The target is ThiS, the thiamine biosynthesis protein from Alicyclobacillaceae, and the binder is a small protein of 89 residues.

Target sequence: MITIHLSVILTEEFRADSVMMLEAATCSDALQGLNQKYPGMASRLVEADGRFRENLSVFISGRRLPPRAHASVELTDGSDVWILHAISGG

Starting binder: NAFSPPVMAIIQLHVVLLVRIMKKALKTGDVKGALRAMRKVTKKLIKKGKALIEDPKLKKEFEDFMEEMHKKFVEGFLKRAAEIAAARQ

Here is the predicted structure of the unmutated complex.
């Protein structure tokens, strides 16, 4: 069980909850769960190659992932994922 | 070696406040006022977050991240503002 915190830009666009709890072993699993609930959200977060979009800053339990990290990164139980982004065309 | 939950909350609040300032400025056209307000918010939140961090290396990482977010947000805001101004020409 992990916790996901979504940026205000996403919650406004999709009328989504700002915090969600999901079962996920990787960020990719978590994004799939988000996309099931909010169709189209995964495409706002990752590109076709599976990497996070450049305009995102992704933190796992307070540690920042590198820019364009692959979303296959593993999550442990109790992980907090924070997705933050600036305004951009991406 | 990781930002604490209260520090992460400040990082999130930073984005919320910058979005609010931008949305108001895109409606009113007051770009210069928005830039001043964004800098003021960024400075204030950097100060608040640094007060919650004891490790000097982590303090610098936090400050650098907040400045990076400020810069990226301002760049995106100015692009949006310029596009709107061009469309009204």
């Amino acid at each position: 069980m992990i916790t996901i915190h979504l940026s205000v830009i996403l919650t406004e666009e999709f009328r989504a909850d700002s915090v969600m709890m999901l079962e996920a072993a990787t960020c990719s699993d978590a994004l799939q769960g988000l996309n099931q609930k909010y169709p189209g959200m995964a495409s706002r977060l990752v590109e076709a190659d599976g990497r996070f979009r450049e305009n995102l800053s992704v933190f796992i339990s307070g540690r920042r992932l590198p820019p364009r990290a692959h979303a296959s990164v593993e999550l442990t139980d109790g992980s907090d994922v924070w997705i933050l982004h600036a305004i951009s065309g991406g | 070696n990781a930002f604490s939950p209260p520090v992460m909350a400040i990082i999130q609040l930073h984005v919320v406040l910058l979005v609010r300032i931008m949305k108001k400025a895109l409606k009113t056209g007051d770009v210069k006022g928005a830039l001043r307000a964004m800098r003021k918010v960024t400075k204030k939140l950097i100060k608040k977050g640094k007060a919650l961090i004891e490790d000097p290396k982590l303090k610098k990482e936090f400050e650098d991240f907040m400045e990076e977010m400020h810069k990226k947000f301002v760049e995106g805001f100015l692009k949006r503002a310029a596009e709107i101004a061009a469309a009204r020409q």

Every structure and every outcome described here is computed; none has been measured in the lab.

The starting design serves as the first reference, and the first change is F65E. Phe65 sits on the binder's third helix, where its ring packs against Ser57, Phe59, Arg64 and Leu84 of the target. What F65E does to predicted binding, relative to the reference, is reduce it by a large margin. The model no longer settles on a confident placement for the binder, so there are no new contacts to read. A likely reason is that a charged side chain replaces an aromatic ring in a largely greasy spot. The reference keeps Phe65.

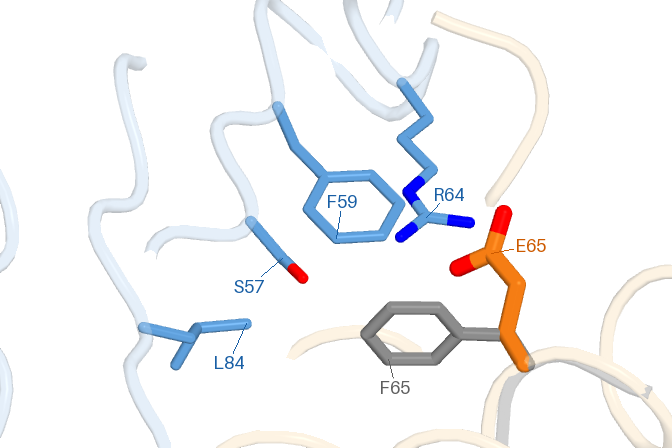
F65E, with the variant laid onto the earlier design's pose: old side chain in gray, new one in orange, and target residues Ser57, Phe59, Arg64 and Leu84 in blue. Throughout, dashed lines are the polar contacts of just the one model drawn; the text counts only contacts that most of the models share.

The next round moves along the same helix to F73H. In the reference, the binder's Phe73 packs on the target's Ile87. F73H vs. the reference: much weaker, by prediction. The binder is now modelled in a different pose, and His73 makes no lasting contact with the target. Histidine is more polar than phenylalanine and probably a poorer partner for an isoleucine, though that alone may not explain the shift in pose. Phe73 stays.

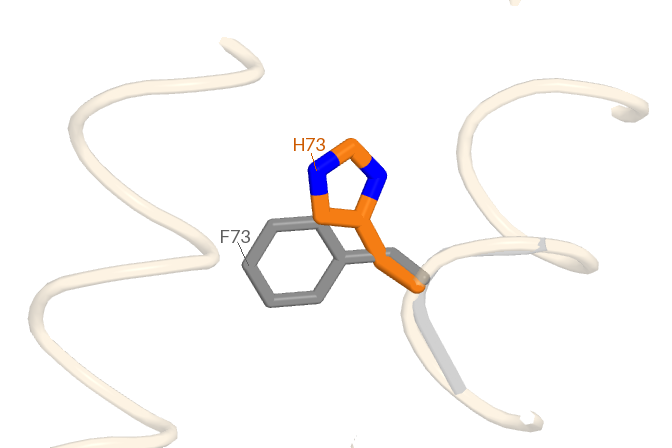
F73H, with the old binder laid onto the new pose; no target residue is close enough to be drawn.

Round three turns to the first helix with V15E. Val15 of the binder only grazes the target's Val8 and His85. With V15E in place, this binder is predicted to bind more strongly than the reference. Glu15 hydrogen-bonds to the target's Ser7 and to the backbone of His85, and it also packs on Ser7 and Val8. The longer, polar side chain likely helps because it can reach hydrogen-bonding partners that valine cannot use. V15E is carried forward, and the design that contains it becomes the reference.

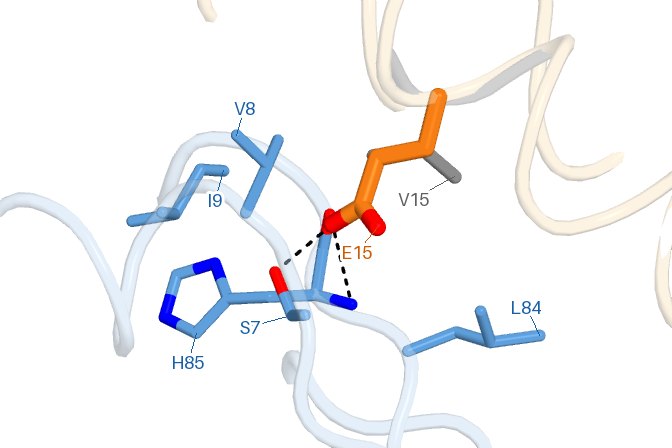
V15E, with target residues Ser7, Val8, Ile9, Leu84 and His85 drawn.

One residue along is V16H. Val16 of the binder packs on the target's Val8. If I had to sum up V16H in a word, it'd be neutral, going by the predictions. His16 has only a marginal contact with Val8, yet nothing much is lost, which suggests that this contact contributes little. The reference is unchanged.

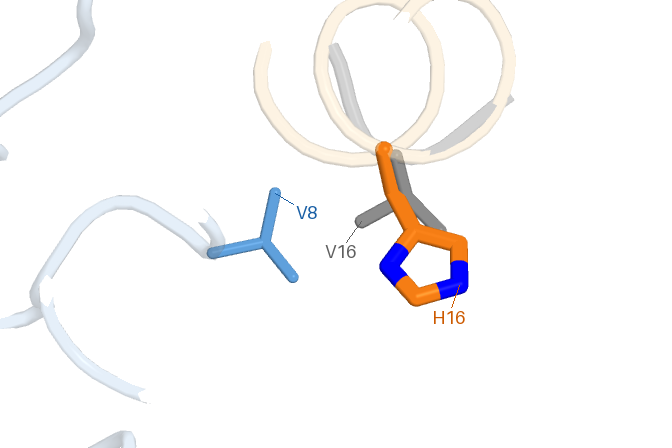
V16H, with target residue Val8 drawn.

F65W returns to position 65, this time in the reference that carries Glu15. Phe65 still packs on the target's Ser57, Phe59, Arg64 and Leu84. What F65W does to binding, relative to the reference, is reduce it, according to the model. Trp65 keeps three of those partners but loses Leu84. Elsewhere, the binder's Ile11 also lets go of Leu84, and its Glu68 loses a salt bridge with Arg64. The larger double ring may simply fit less well here. Phe65 stays.

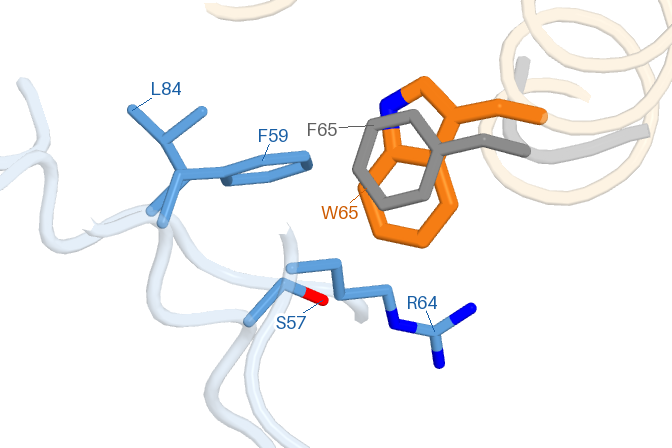
F65W, with target residues Ser57, Phe59, Arg64 and Leu84 drawn.

Further along the third helix comes G76A. Gly76 of the binder lies at the edge of the contact, just brushing the target's Ile87, Ser88 and Gly89. G76A vs. the reference: equivalent in predicted binding. Ala76 now packs on Ile87, and the binder's Glu15 picks up a hydrogen bond to the backbone of Val8, while Lys79 stops packing on Gly89. These small gains and losses may cancel out. Gly76 is kept.

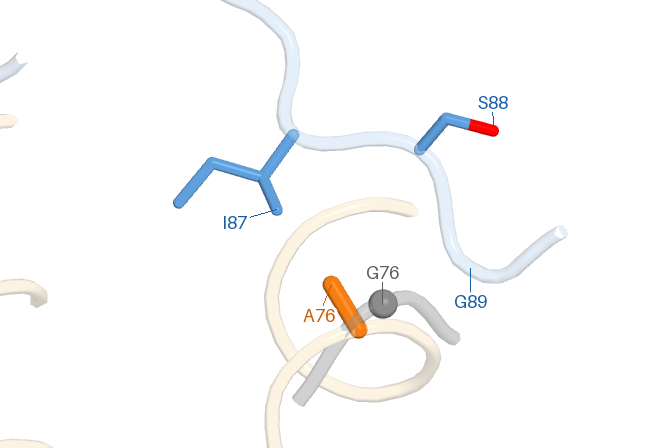
G76A, with target residues Ile87, Ser88 and Gly89 drawn.

M8Y tests the start of the first helix. There, the binder's Met8 packs on the target's Phe59, Gly62 and Trp82. This binder is predicted to bind far more weakly than the reference. No trustworthy placement comes out of the model, so the contacts cannot say what went wrong. One plausible reading is that a rigid ring is harder to accommodate than methionine's flexible chain. Met8 stays.

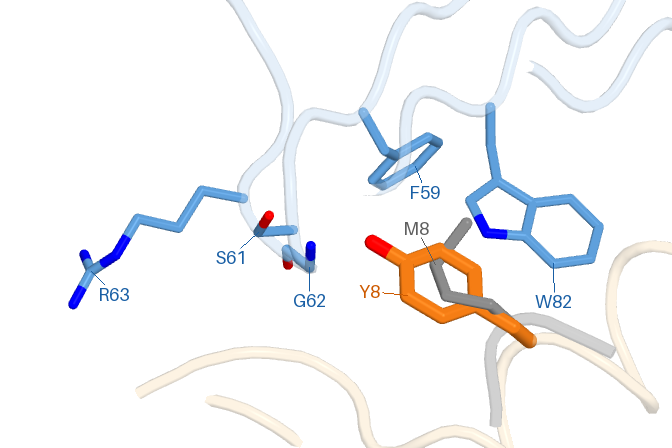
M8Y, with target residues Phe59, Ser61, Gly62, Arg63 and Trp82 drawn.

Next is E15K, at the position that V15E changed earlier. Glu15 of the binder hydrogen-bonds to the target's Ser7 and to the backbone of His85, and packs on Ser7 and Val8. If I had to sum up E15K in a word, it'd be worse, and the predicted drop is large. The binder again has no confidently modelled pose. Lysine is also long and polar, so the reversal of charge is the likeliest culprit. Glu15 remains.

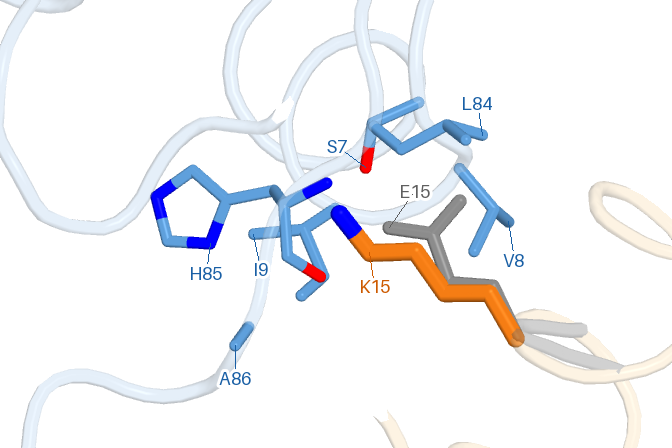
E15K, with the variant laid onto the earlier design's pose and target residues Ser7, Val8, Ile9, Leu84, His85 and Ala86 drawn.

E15S keeps a polar group at the same position but shortens the side chain, putting the same Glu15 contacts with Ser7, Val8 and His85 at stake. What E15S does to predicted binding, relative to the reference, is reduce it. Ser15 retains only slight contact with the target's Val8 and His85, and the binder's Lys79 no longer packs on Gly89. Serine is probably too short to replace what glutamate does. The reference stands.

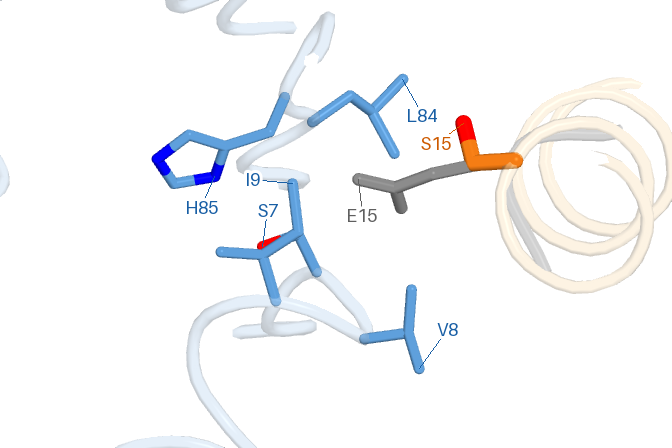
E15S, with target residues Ser7, Val8, Ile9, Leu84 and His85 drawn.

E15Y offers a large aromatic side chain in place of Glu15 and its contacts with Ser7, Val8 and the His85 backbone. E15Y vs. the reference: much weaker, as predicted by the model. Tyr15 does keep a hydrogen bond to the backbone of the target's His85, and it packs on Val8, Ile9 and His85. But Ser7 is lost, the binder's Ile11 loses Leu84, and its Val19 loses Ile9. The bulk of the ring may be disturbing its neighbors. Glu15 stays.

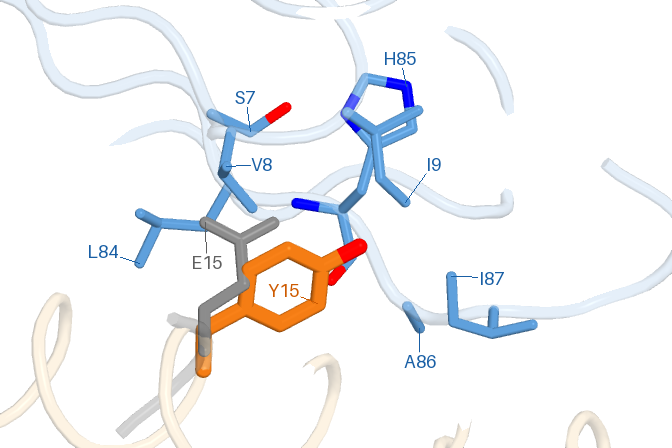
E15Y, with target residues Ser7, Val8, Ile9, Leu84, His85, Ala86 and Ile87 drawn.

F65E now gets a second look, this time with Glu15 present. Phe65 has the same four target partners as before: Ser57, Phe59, Arg64 and Leu84. This binder is predicted to bind more weakly than the reference, although the drop is less severe than when F65E was made in the starting design. Glu65 packs on Phe59 and forms a salt bridge with Arg64, but the binder's Glu68 loses its own salt bridge with that arginine. Glu15 and Met69 pick up some packing on the target. One salt bridge seems to have been traded for another, at the cost of the aromatic packing. Phe65 is retained.

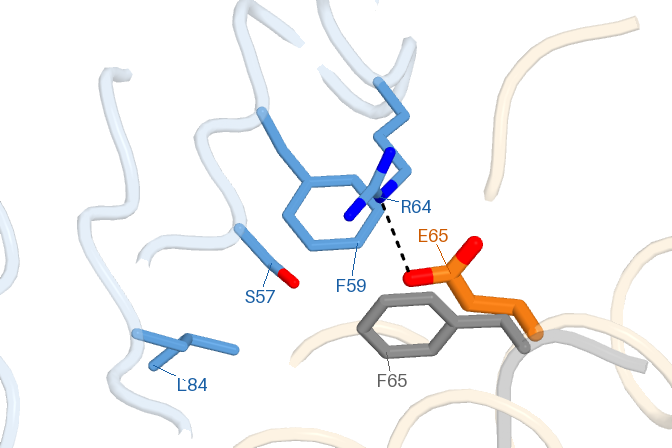
F65E in the design that carries Glu15, with target residues Ser57, Phe59, Arg64 and Leu84 drawn.

F65Y is a gentler test of the same spot, since it keeps the ring and adds a hydroxyl. Again, Phe65's packing on Ser57, Phe59, Arg64 and Leu84 is at stake. If I had to sum up F65Y in a word, it'd be neutral, as far as the prediction goes. Tyr65 packs on Ser57, Phe59 and Arg64 and gains a hydrogen bond to Ser57, while contact with Leu84 goes, as does the binder's Lys79 packing on Gly89. The new hydrogen bond may make up for the lost packing. The reference does not change.

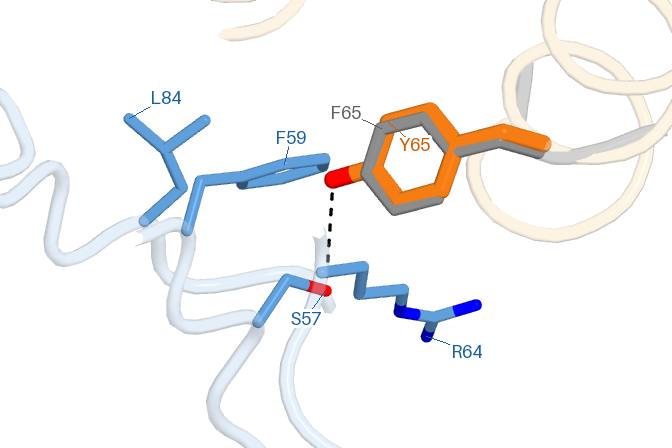
F65Y, with target residues Ser57, Phe59, Arg64 and Leu84 drawn.

V16I makes the binder's Val16, which packs on the target's Val8, slightly larger. What V16I does to predicted binding, relative to the reference, is essentially nothing. Ile16 packs on Val8 just as valine does, so the extra carbon appears to find nothing new to touch. Val16 stays.

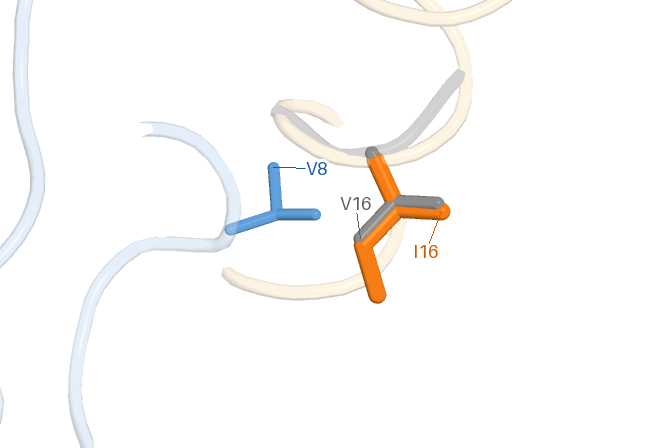
V16I, with target residue Val8 drawn.

E15Q is a close comparison: glutamine is almost the same size and shape as glutamate but has no charge. Glu15's bonds to Ser7 and the His85 backbone, and its packing on Ser7 and Val8, are the contacts to watch. E15Q vs. the reference: weaker, by prediction. Gln15 keeps the hydrogen bond to the backbone of His85 but loses Ser7 and Val8. The binder's Val19 also loses Ile9, and Lys79 loses Gly89. Size hardly differs, so the negative charge itself probably matters. Glu15 stays.

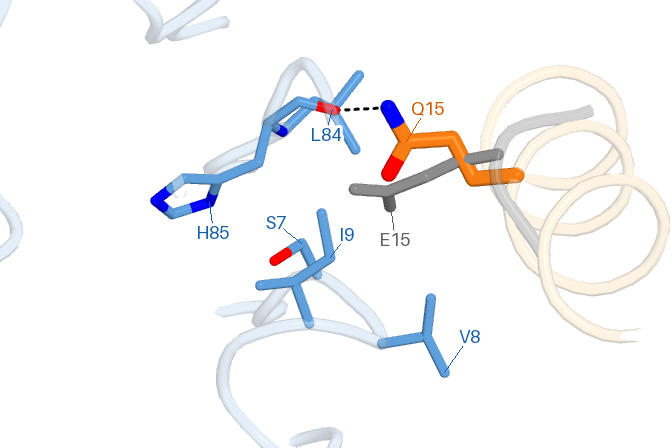
E15Q, with target residues Ser7, Val8, Ile9, Leu84 and His85 drawn.

K79M works at the far end of the third helix, where the binder's Lys79 packs on the target's Gly89 and hydrogen-bonds to its backbone. This binder is predicted to bind as strongly as the reference. Met79 still packs on Gly89 but gives up the hydrogen bond, which therefore seems to add little. Lys79 is kept.

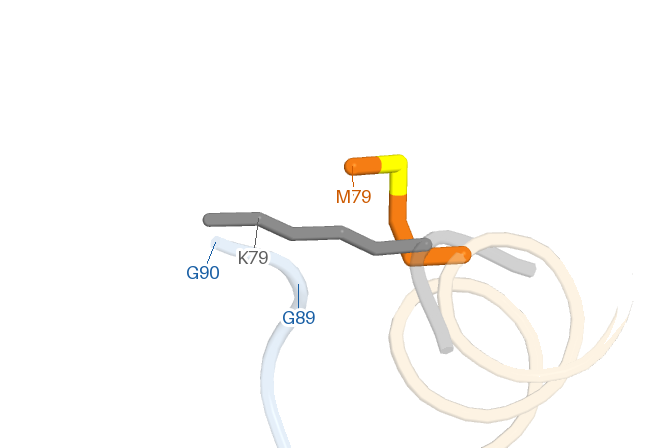
K79M, with target residues Gly89 and Gly90 drawn.

M69I swaps one greasy side chain for another on the same helix. Met69 of the binder packs on the target's Ala86. If I had to sum up M69I in a word, it'd be neutral in the model's view. Ile69 packs on Ala86 too, and either side chain seems to suit so small a partner. The reference holds.

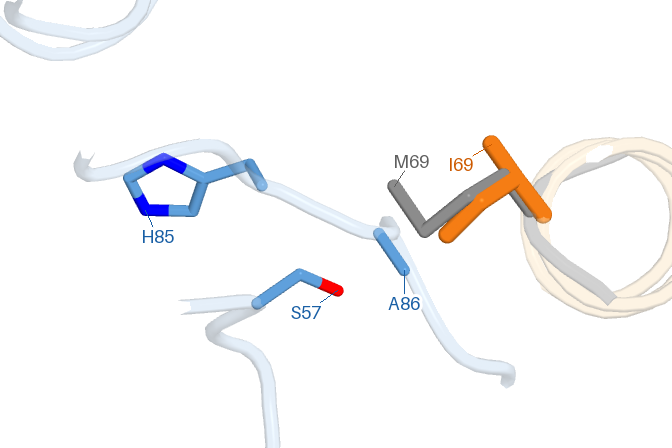
M69I, with target residues Ser57, His85 and Ala86 drawn.

E15L asks whether a greasy side chain can stand in for Glu15, which bonds to Ser7 and the His85 backbone and packs on Ser7 and Val8. What E15L does to predicted binding, relative to the reference, is reduce it. Leu15 only skims the target's Val8 and His85, and the binder's Ile11 loses Leu84. Leucine cannot form the side-chain hydrogen bonds that glutamate makes, which may be much of the loss. Glu15 remains.

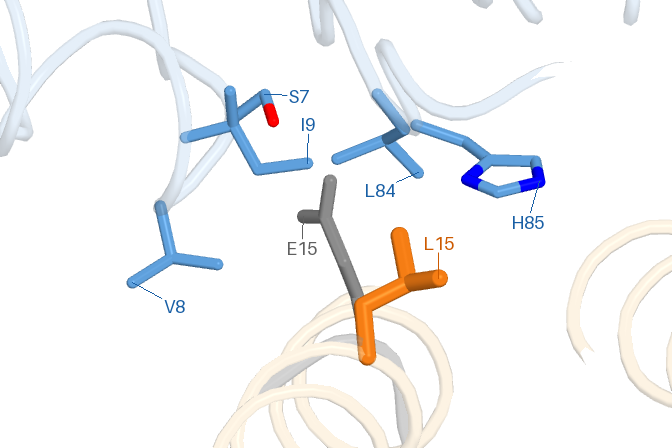
E15L, with target residues Ser7, Val8, Ile9, Leu84 and His85 drawn.

L18R changes a first-helix residue, Leu18, that has no lasting contact with the target. L18R vs. the reference: stronger, by prediction. Arg18 hydrogen-bonds to the backbone of the target's His85 and to Ser88. The binder's Glu15 also gains packing on Leu84, while Lys79 loses Gly89. A long, polar side chain probably helps by reaching partners that leucine could not bond with. L18R is carried forward alongside V15E.

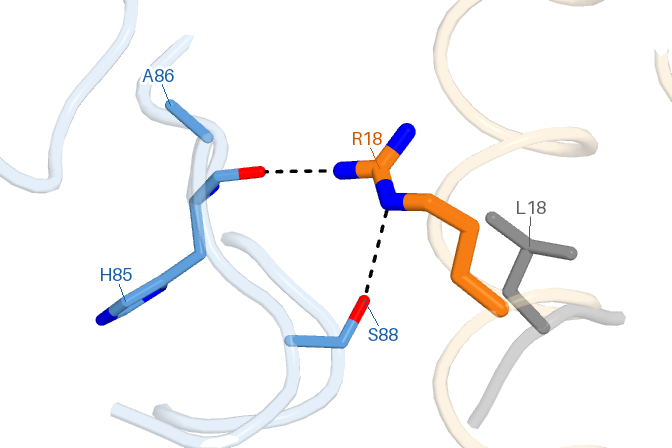
L18R, with target residues His85, Ala86 and Ser88 drawn.

That was the last round, and the best design overall is the starting binder with V15E and L18R together. It is predicted to bind far better than the start, with a confidently modelled interface.

Final binder: NAFSPPVMAIIQLHEVLRVRIMKKALKTGDVKGALRAMRKVTKKLIKKGKALIEDPKLKKEFEDFMEEMHKKFVEGFLKRAAEIAAARQ

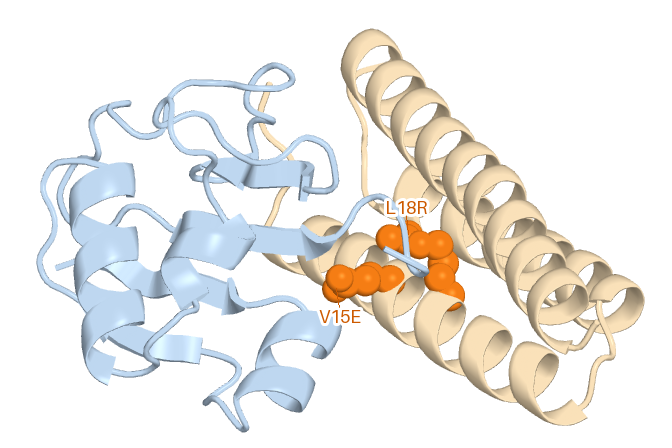
The whole final complex, with the target in pale blue, the binder in pale orange, and the side chains that differ from the start shown as orange spheres.

What does this target want from a binder? The predictions favor a first helix that combines greasy contacts with well-placed polar ones. Position 15 is the most demanding: glutamate beats valine, lysine, serine, tyrosine, glutamine and leucine. Tyrosine and glutamine both keep the bond to the His85 backbone and still fall short, so that bond alone is not enough; length and negative charge both seem to count. At position 18, arginine is favored over leucine, the only alternative tried.

Position 65 wants a single aromatic ring. Phenylalanine and tyrosine are predicted to do equally well, tryptophan does worse, and glutamate loses in both designs where it was tried. Met8 and Phe73 are best left alone, though each rests on a single test, and neither failure is fully explained by the contacts.

Positions 16, 69, 76 and 79 tolerate the changes tried, so they are reasonable places to adjust other properties. The salt bridges from the binder's Lys23 to the target's Glu12, and from Glu68 to Arg64, appear in the final model but were never tested directly. Above all, the predictions advise against a positive charge at position 15, and against giving up the aromatic ring at position 65.